Interviewer: The target is the immunity protein YwqK from Bacillus subtilis, and the starting design is an 84-residue minibinder.

Target sequence: MENEYDMKSIKEKGVDFEDLWFSSVSDEILDNPEDENGQPFTGLAYELYPNGQIIYFTKYKNGLAHGLTCEFYENGNKKSEKEYRYGQLHGISIIWFENGRKKSEQQYEHSILISEKNWDEEGNLLNKYEIDTDSPHFEILESRRETHINLGRE

Starting binder: QKKISREAQIIRQSIKDIILYESGIVEGEDGEPKIVGPDGEKEKAFYEKAEKMVEEGMTPEEAIEEVAEEIKEAMKEIIEEAKQ

Predicted starting complex, target first:
């Protein structure tokens, strides 16, 4: 579990983003150019600061973000951490200030915002949000739950 | 076919996240937003615009915020047309 964030493990198991390709016809990430039989990439991709620290890493499954996507400040502090499934935000999303305090904490399901808290740099809560089950966004959420079940993703 | 850069990936994933949240209506067999064309032409136009803004000096965060407002306005137009 903790080794998911281990910088050495990320560099050993993952590939550099520069070795990957965008699809010209979809939002899938490819392991090779399309004209060289590129396939949807499954694995971990990263980029490094010049000092060797991770700038950014993301996990892919069949070319779509699936698992953690993290961004870091140059000092090594987390900048953001987001959970994805099948290319959609699904789970906890956290954004931090460089000082290490939380800036935003969100919960998503199928890219629909379920709840949110935002803070200033001093740690004061600025606002909160929770989805209303009678809202149009909740109707979309229910529709997406059904679509993902029908696609065999649950 | 373009090679990935970190900034391009961040822009494209962020634009997709915004489109999925702001759509308000689920269309198509895979639940893709209505403002995305059959081959993703509208989504591509949004992230290409954001990428150009970054090339011209904006931060990725600033470019994404600008395009996010355009996505919100596009969704308002779709919703208004559906009411008529």
């Amino acid at each position: 579990m903790e080794n998911e964030y281990d910088m050495k493990s990320i560099k050993e198991k993952g590939v550099d983003f520069e070795d990957l390709w965008f699809s010209s016809v979809s939002d899938e990430i490819l392991d090779n150019p399309e004209d060289e039989n590129g396939q949807p990439f499954t694995g971990l991709a990263y980029e490094l600061y010049p000092n060797g620290q991770i700038i950014y890493f993301t996990k892919y499954k069949n070319g779509l973000a699936h698992g953690l996507t993290c961004e870091f400040y140059e000092n090594g502090n987390k900048k953001s951490e987001k959970e994805y499934r099948y290319g959609q935000l699904h789970g906890i999303s956290i954004i931090w200030f460089e000082n290490g305090r939380k800036k935003s904490e969100q919960q998503y399901e199928h890219s629909i915002l379920i709840s949110e808290k935002n803070w200033d740099e001093e740690g004061n809560l600025l606002n909160k949000y929770e989805i209303d089950t009678d809202s149009p966004h909740f109707e979309i959420l229910e529709s997406r739950r059904e679509t993902h079940i029908n696609l065999g993703r649950e | 076919q373009k090679k990935i850069s970190r900034e391009a990936q961040i822009i494209r994933q962020s634009i997709k996240d915004i489109i999925l949240y702001e759509s308000g209506i689920v269309e198509g067999e895979d639940g893709e937003p209505k403002i995305v064309g059959p081959d993703g032409e509208k989504e591509k136009a949004f992230y290409e615009k954001a990428e150009k803004m970054v090339e011209e000096g904006m931060t990725p965060e600033e470019a994404i915020e600008e395009v996010a407002e355009e996505i919100k306005e596009a969704m308002k137009e779709i919703i208004e047309e559906a009411k008529q």

What is the site like?

Designer: It runs from a hydrophobic patch around the target's F17, W21 and F22, across strands bearing Y56, Y60 and Y84, to a helix carrying H137, I140 and R144. All structures and outcomes here are computed predictions, untested by experiment.

Interviewer: Does binding survive I4→V in the binder?

Designer: Yes, and it is predicted to improve. Residue 4 sits in the binder's opening loop, against the target's F17, L20, W21, F22 and I29. Valine keeps those contacts and the backbone hydrogen bond to target L20. The smaller branched side chain may fit more comfortably, though the contacts don't explain the gain. This mutant becomes the parent sequence, the base for further edits.

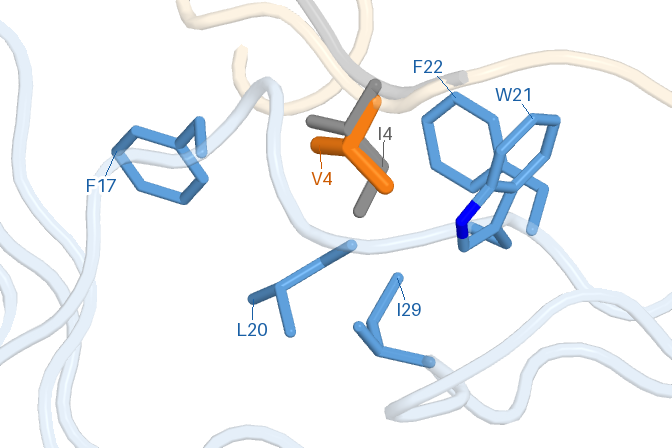
I4→V beside target F17, L20, W21, F22 and I29, with the old side chain gray, the new one orange and target residues blue. Here and below, any dashes link polar atoms that lie close in one sampled model; a bond that most other predictions lack is treated as absent in the text.

Interviewer: What does Q9→H do to affinity?

Designer: It leaves predicted affinity about where it was. On the binder's first helix, glutamine lies against target F17 and Y56 and hydrogen-bonds to Y60. Histidine keeps these and adds hydrogen bonds to target Y56 and T58. Those may only repay the cost of taking polar groups out of water. Q9 stays.

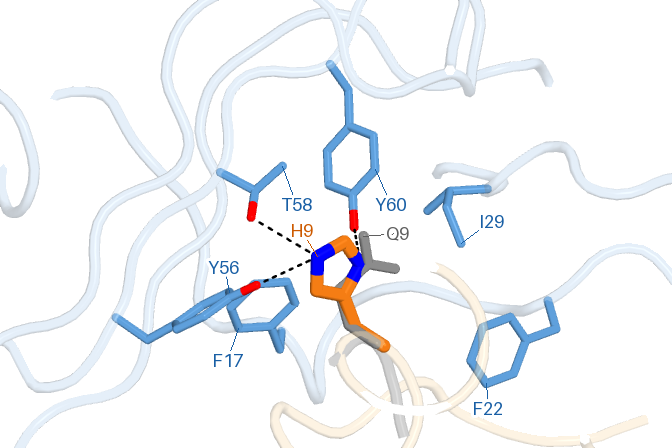
Q9→H with target F17, Y56, T58 and Y60.

Interviewer: How do Q13→L and G24→I together affect the bound state?

Designer: The modelled bound state is stabilised. In the first helix, leucine gives up glutamine's hydrogen bond to the target's G87 backbone, keeps touching Y84 and reaches A65. Residue 24, on the binder's first strand, only grazes the target either way, but binder I25 now meets target E139 and I140, and binder I35 meets I140 too. This mutant alone can't separate the edits, and both enter the parent sequence.

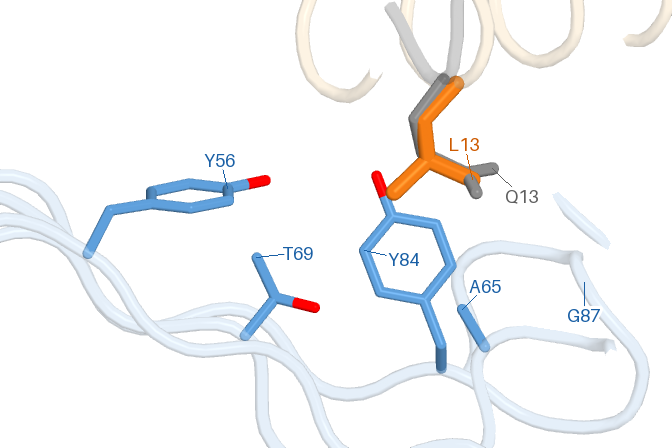
Q13→L with target A65, Y84 and G87.

Interviewer: Does binding come through L13→M intact?

Designer: No, it is predicted to weaken. Methionine still touches target Y84 but trades A65 for T58, while binder Q9 shifts its packing from target Y56 to Y60. The longer, more flexible chain may unsettle its neighbours. The parent sequence keeps leucine.

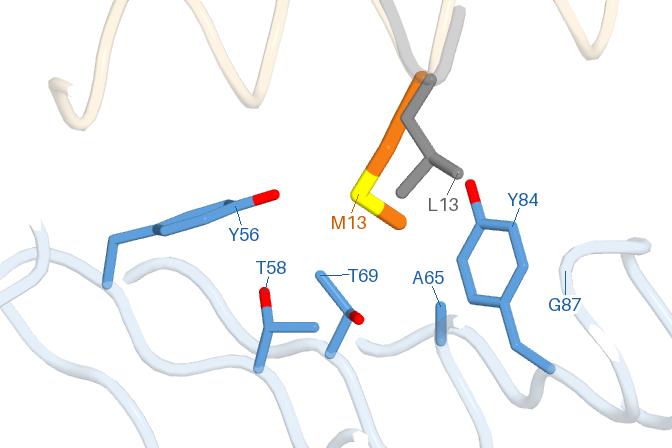
L13→M with target T58, A65 and Y84.

Interviewer: What happens to affinity with Y21→Q?

Designer: Computed affinity hardly moves. The tyrosine, late in the first helix, rests on target I112, L113 and H137. Glutamine leans on target Y108 instead, keeping the hydrogen bond from its backbone to H137. The ring therefore seems dispensable, but replacing it gains nothing, so Y21 stays.

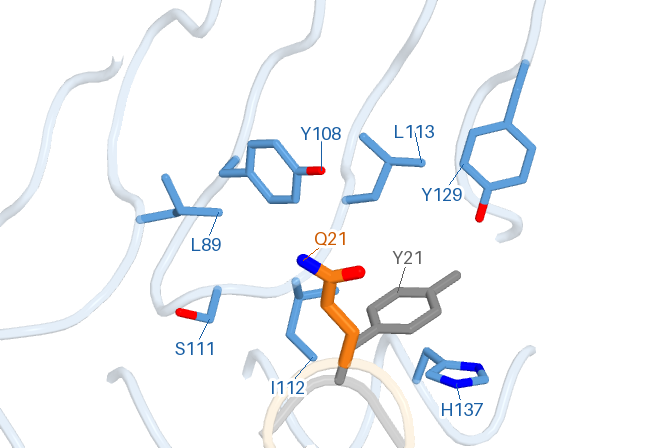
Y21→Q with target Y108, I112, L113 and H137.

Interviewer: How would you characterise the impact of D17→E on the bound state?

Designer: It is destabilised in the prediction. From the first helix, either acid hydrogen-bonds to target Y84 and lies against Y84 and L89. Nearby, though, binder L13 loses target A65 and binder Y21 loses target I112. Accommodating the extra methylene may nudge the helix out of place. D17 is kept.

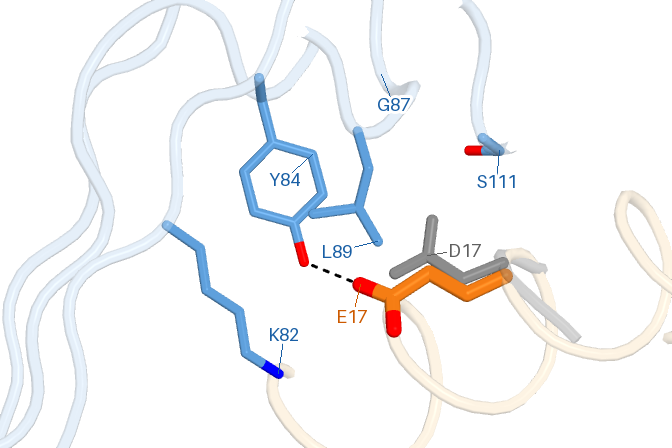
D17→E with target Y84 and L89.

Interviewer: Does binding survive Y21→N?

Designer: Yes, it is predicted to stay essentially intact. Asparagine gives up the ring's packing, hydrogen-bonds to the target's L113 backbone and retains its own backbone's bond to target H137. The new polar contact may offset the lost packing, or this side chain may simply matter little. The parent sequence is unchanged.

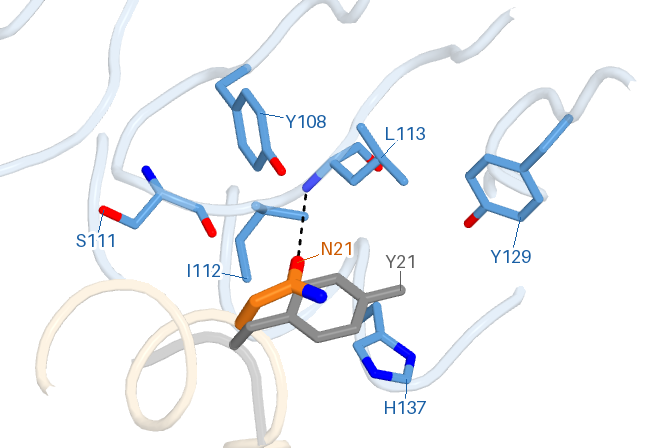
Y21→N with target I112, L113 and H137.

Interviewer: What does going back, with L13→Q, do to affinity?

Designer: It raises predicted affinity slightly. Glutamine loses contact with target A65 but recovers the hydrogen bond to the G87 backbone, which leucine's side chain cannot make. Q13 returns to the parent sequence. That also isolates G24→I as the source of the earlier paired gain, perhaps because isoleucine favors a strand more than glycine does and steadies binder I25 and I35 against the target's helix.

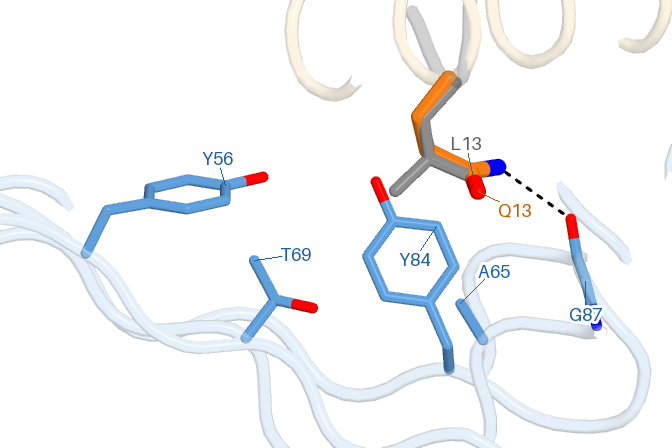
L13→Q with target A65, Y84 and G87.

Interviewer: What is the impact of R6→Y with R12→Y on the bound state?

Designer: Its computed stability is about the same. Both sit in the first helix. Y6 forfeits the salt bridge to target E47, keeps the backbone hydrogen bond and the packing on E47, I55 and Y56, and adds F17. Y12 stays against target F22 and gains hydrogen bonds to D27. Gains and losses may cancel, but the separate effects are unknown. Neither edit is kept.

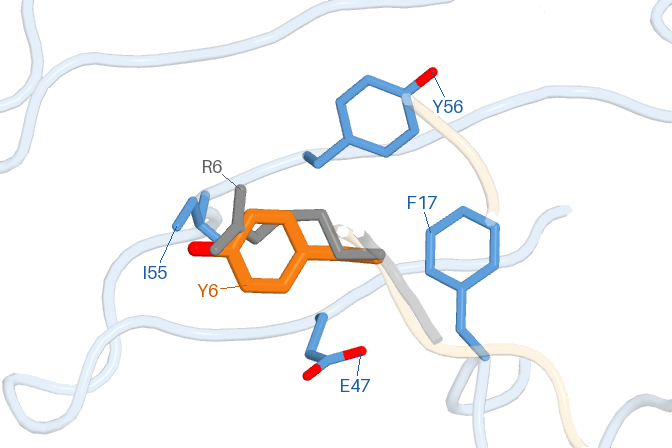
R6→Y with target F17, E47, I55 and Y56.

Interviewer: Does binding hold up under R6→K?

Designer: Not quite, as it is predicted to weaken slightly. Lysine keeps the positive charge, the backbone hydrogen bond and the packing on target E47, I55 and Y56, but the salt bridge to E47 disappears. That may be the cost, although the double tyrosine mutant tolerates the same loss, possibly through its added contacts. R6 stays.

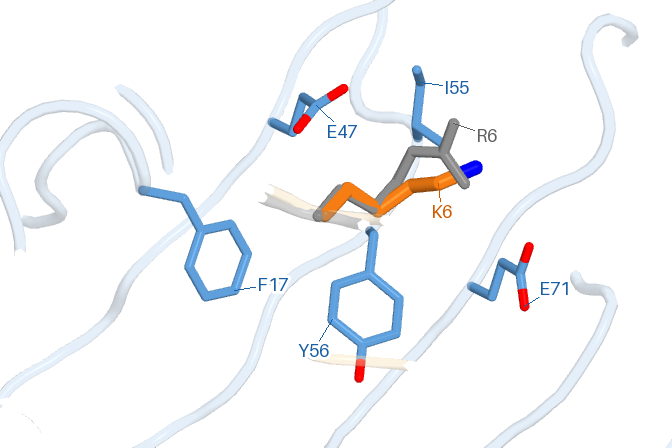
R6→K with target E47, I55 and Y56.

Interviewer: What does Q13→V do to affinity for the target?

Designer: It reduces predicted affinity sharply. Valine touches target Y84 but cannot hydrogen-bond to G87. Leucine lacks that bond too and costs little, so shape is the likelier problem. Valine branches close to the backbone, which suits a helix poorly, and has less reach. Binder D17 also loses its packing on target Y84, and binder Y21 on target L113. Q13 remains.

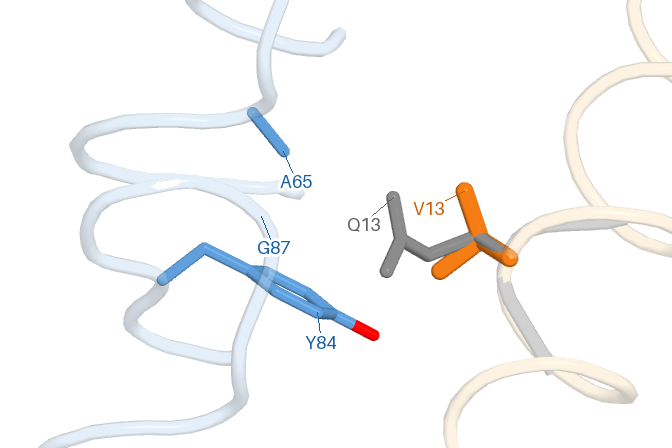
Q13→V with target A65, Y84 and G87.

Interviewer: With Q13 in the parent sequence, how does Y21→Q affect the bound state?

Designer: Its modelled stability is again largely unaltered. This time glutamine only brushes the target, without even the backbone hydrogen bond to H137. Binder S23 gains a backbone hydrogen bond to target R144, which may compensate. Position 21 looks tolerant, and tyrosine stays.

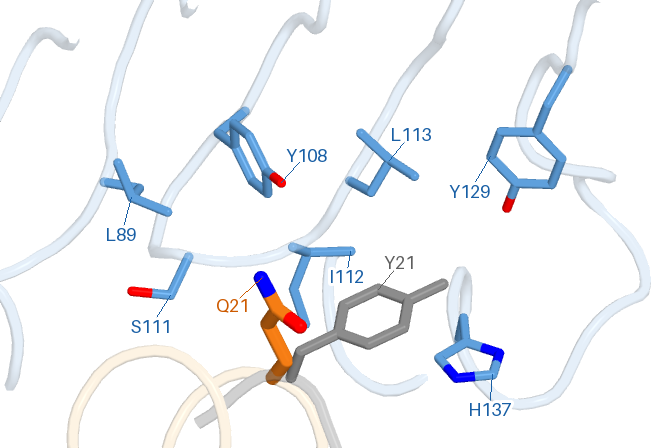
Y21→Q with target L89, Y108, S111, I112 and H137.

Interviewer: Does binding survive D17→M intact?

Designer: No, it is predicted to weaken greatly. Methionine loses both the hydrogen bond and the packing with target Y84, lying against L89, Y108 and S111 instead. Further away, binder R6 switches its salt bridge from target E47 to E71. Taken with the glutamate mutant, this suggests that aspartate's short reach and its hydrogen bond together position the helix. D17 stays.

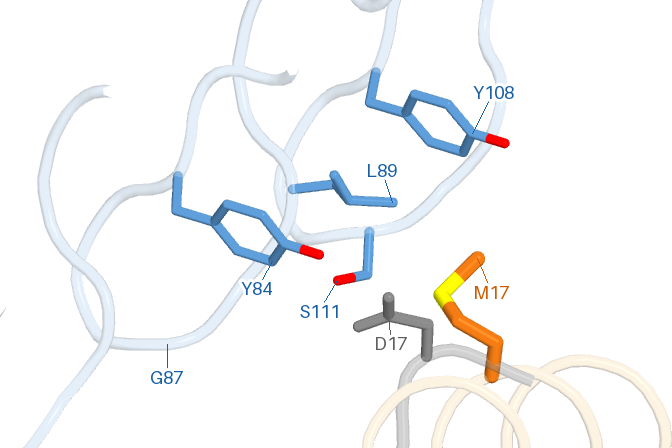
D17→M with target Y84, L89, Y108 and S111.

Interviewer: What does I79→A do to affinity?

Designer: It raises computed affinity slightly. This position, in the binder's third helix, has no lasting contact with the target before or after. Binder L20 picks up target Q88 and binder I24 loses target P136, which offers no clear explanation. Any effect is presumably indirect. A79 joins the parent sequence.

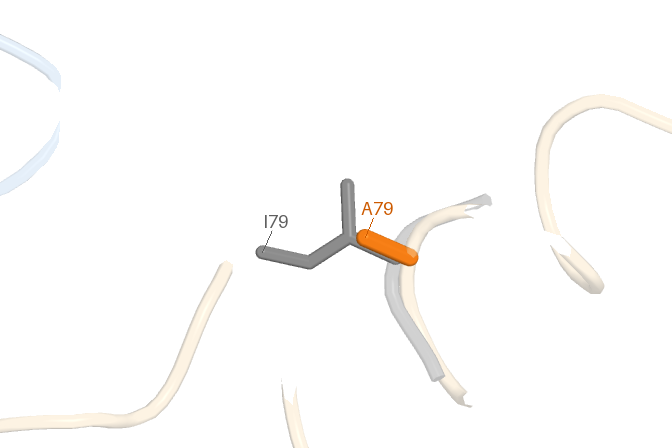
I79→A, with no target residue near enough to draw.

Interviewer: How would you characterise the bound state with Q1→E and L20→P in the binder?

Designer: It is strongly destabilised in the prediction. At the binder's tip, glutamate brings a negative charge beside target E34 and D35 and loses glutamine's contacts with W21, F22 and P33. In the first helix, proline still touches target S111 and R144 but loses Q88 and the backbone hydrogen bond to R144. The salt bridge from binder K16 to target D27 goes too. Charge repulsion, a proline-distorted helix or both could be responsible, and neither edit is kept.

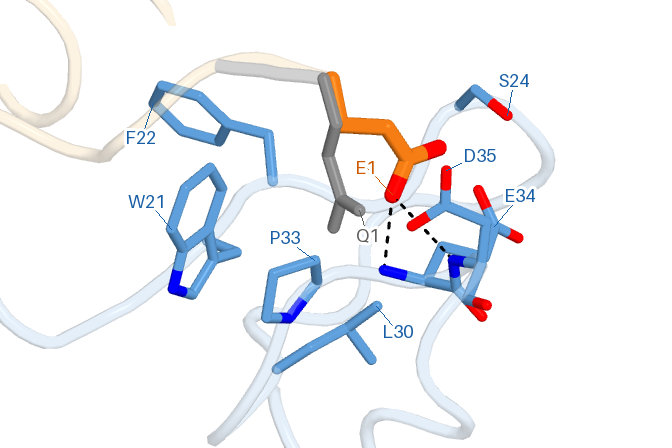
Q1→E with target W21, F22, P33, E34 and D35.

Interviewer: Does binding withstand I25→N?

Designer: No, it is expected to weaken. On the binder's first strand, isoleucine rests against target E139, and asparagine replaces that packing with a hydrogen bond. A bond that competes with water may be a poor exchange, and asparagine is also less suited to a strand. I25 stays.

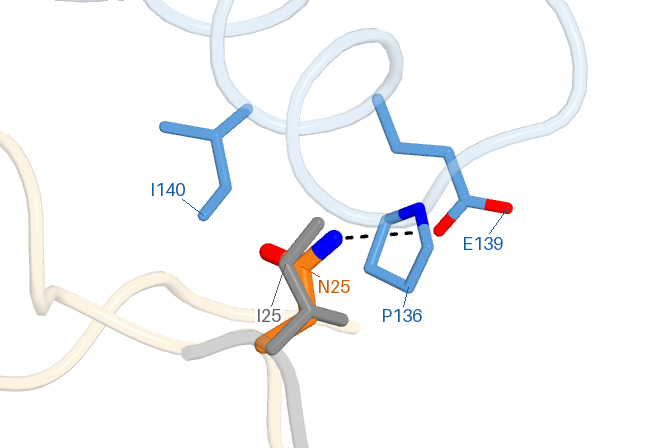
I25→N with target P136, E139 and I140.

Interviewer: Which design comes out best overall?

Designer: The one carrying I4→V, G24→I and I79→A. It is predicted to bind far better than the starting design, and its interface is modelled with confidence.

Final binder: QKKVSREAQIIRQSIKDIILYESIIVEGEDGEPKIVGPDGEKEKAFYEKAEKMVEEGMTPEEAIEEVAEEIKEAMKEIAEEAKQ

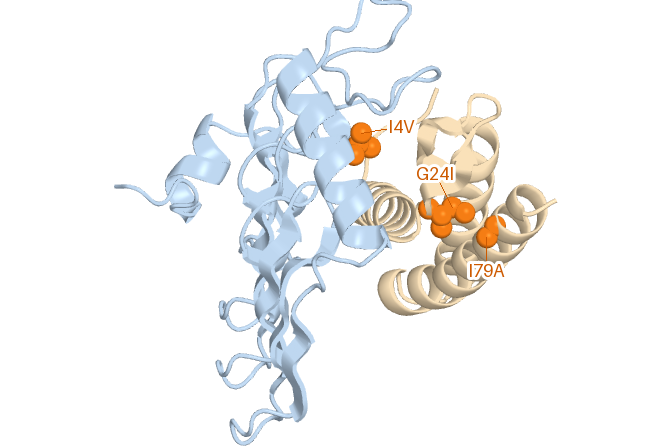
The whole final complex, with the target pale blue, the binder pale orange and the side chains that differ from the start as orange spheres.

Interviewer: So what does this target want from a binder?

Designer: The predictions favor a compact hydrophobic residue, valine, at binder position 4, in a loop that makes backbone hydrogen bonds to target L20 and F22. Along the first helix they favor glutamine at 13, reaching the target's G87 backbone, and aspartate at 17, bonded to target Y84. Arginine has a slight edge over lysine at 6, opposite target E47. On the strand they favor isoleucine at 24 and 25, with the latter lying against target E139. Alanine at 79 helps slightly from outside the interface.

Binder positions 9 and 21 accept the replacements tried, and extra hydrogen bonds alone bring no predicted gain. The predictions argue against valine or methionine at 13, a longer or nonpolar side chain at 17, asparagine at 25, and the combination of an acid at 1 with proline at 20.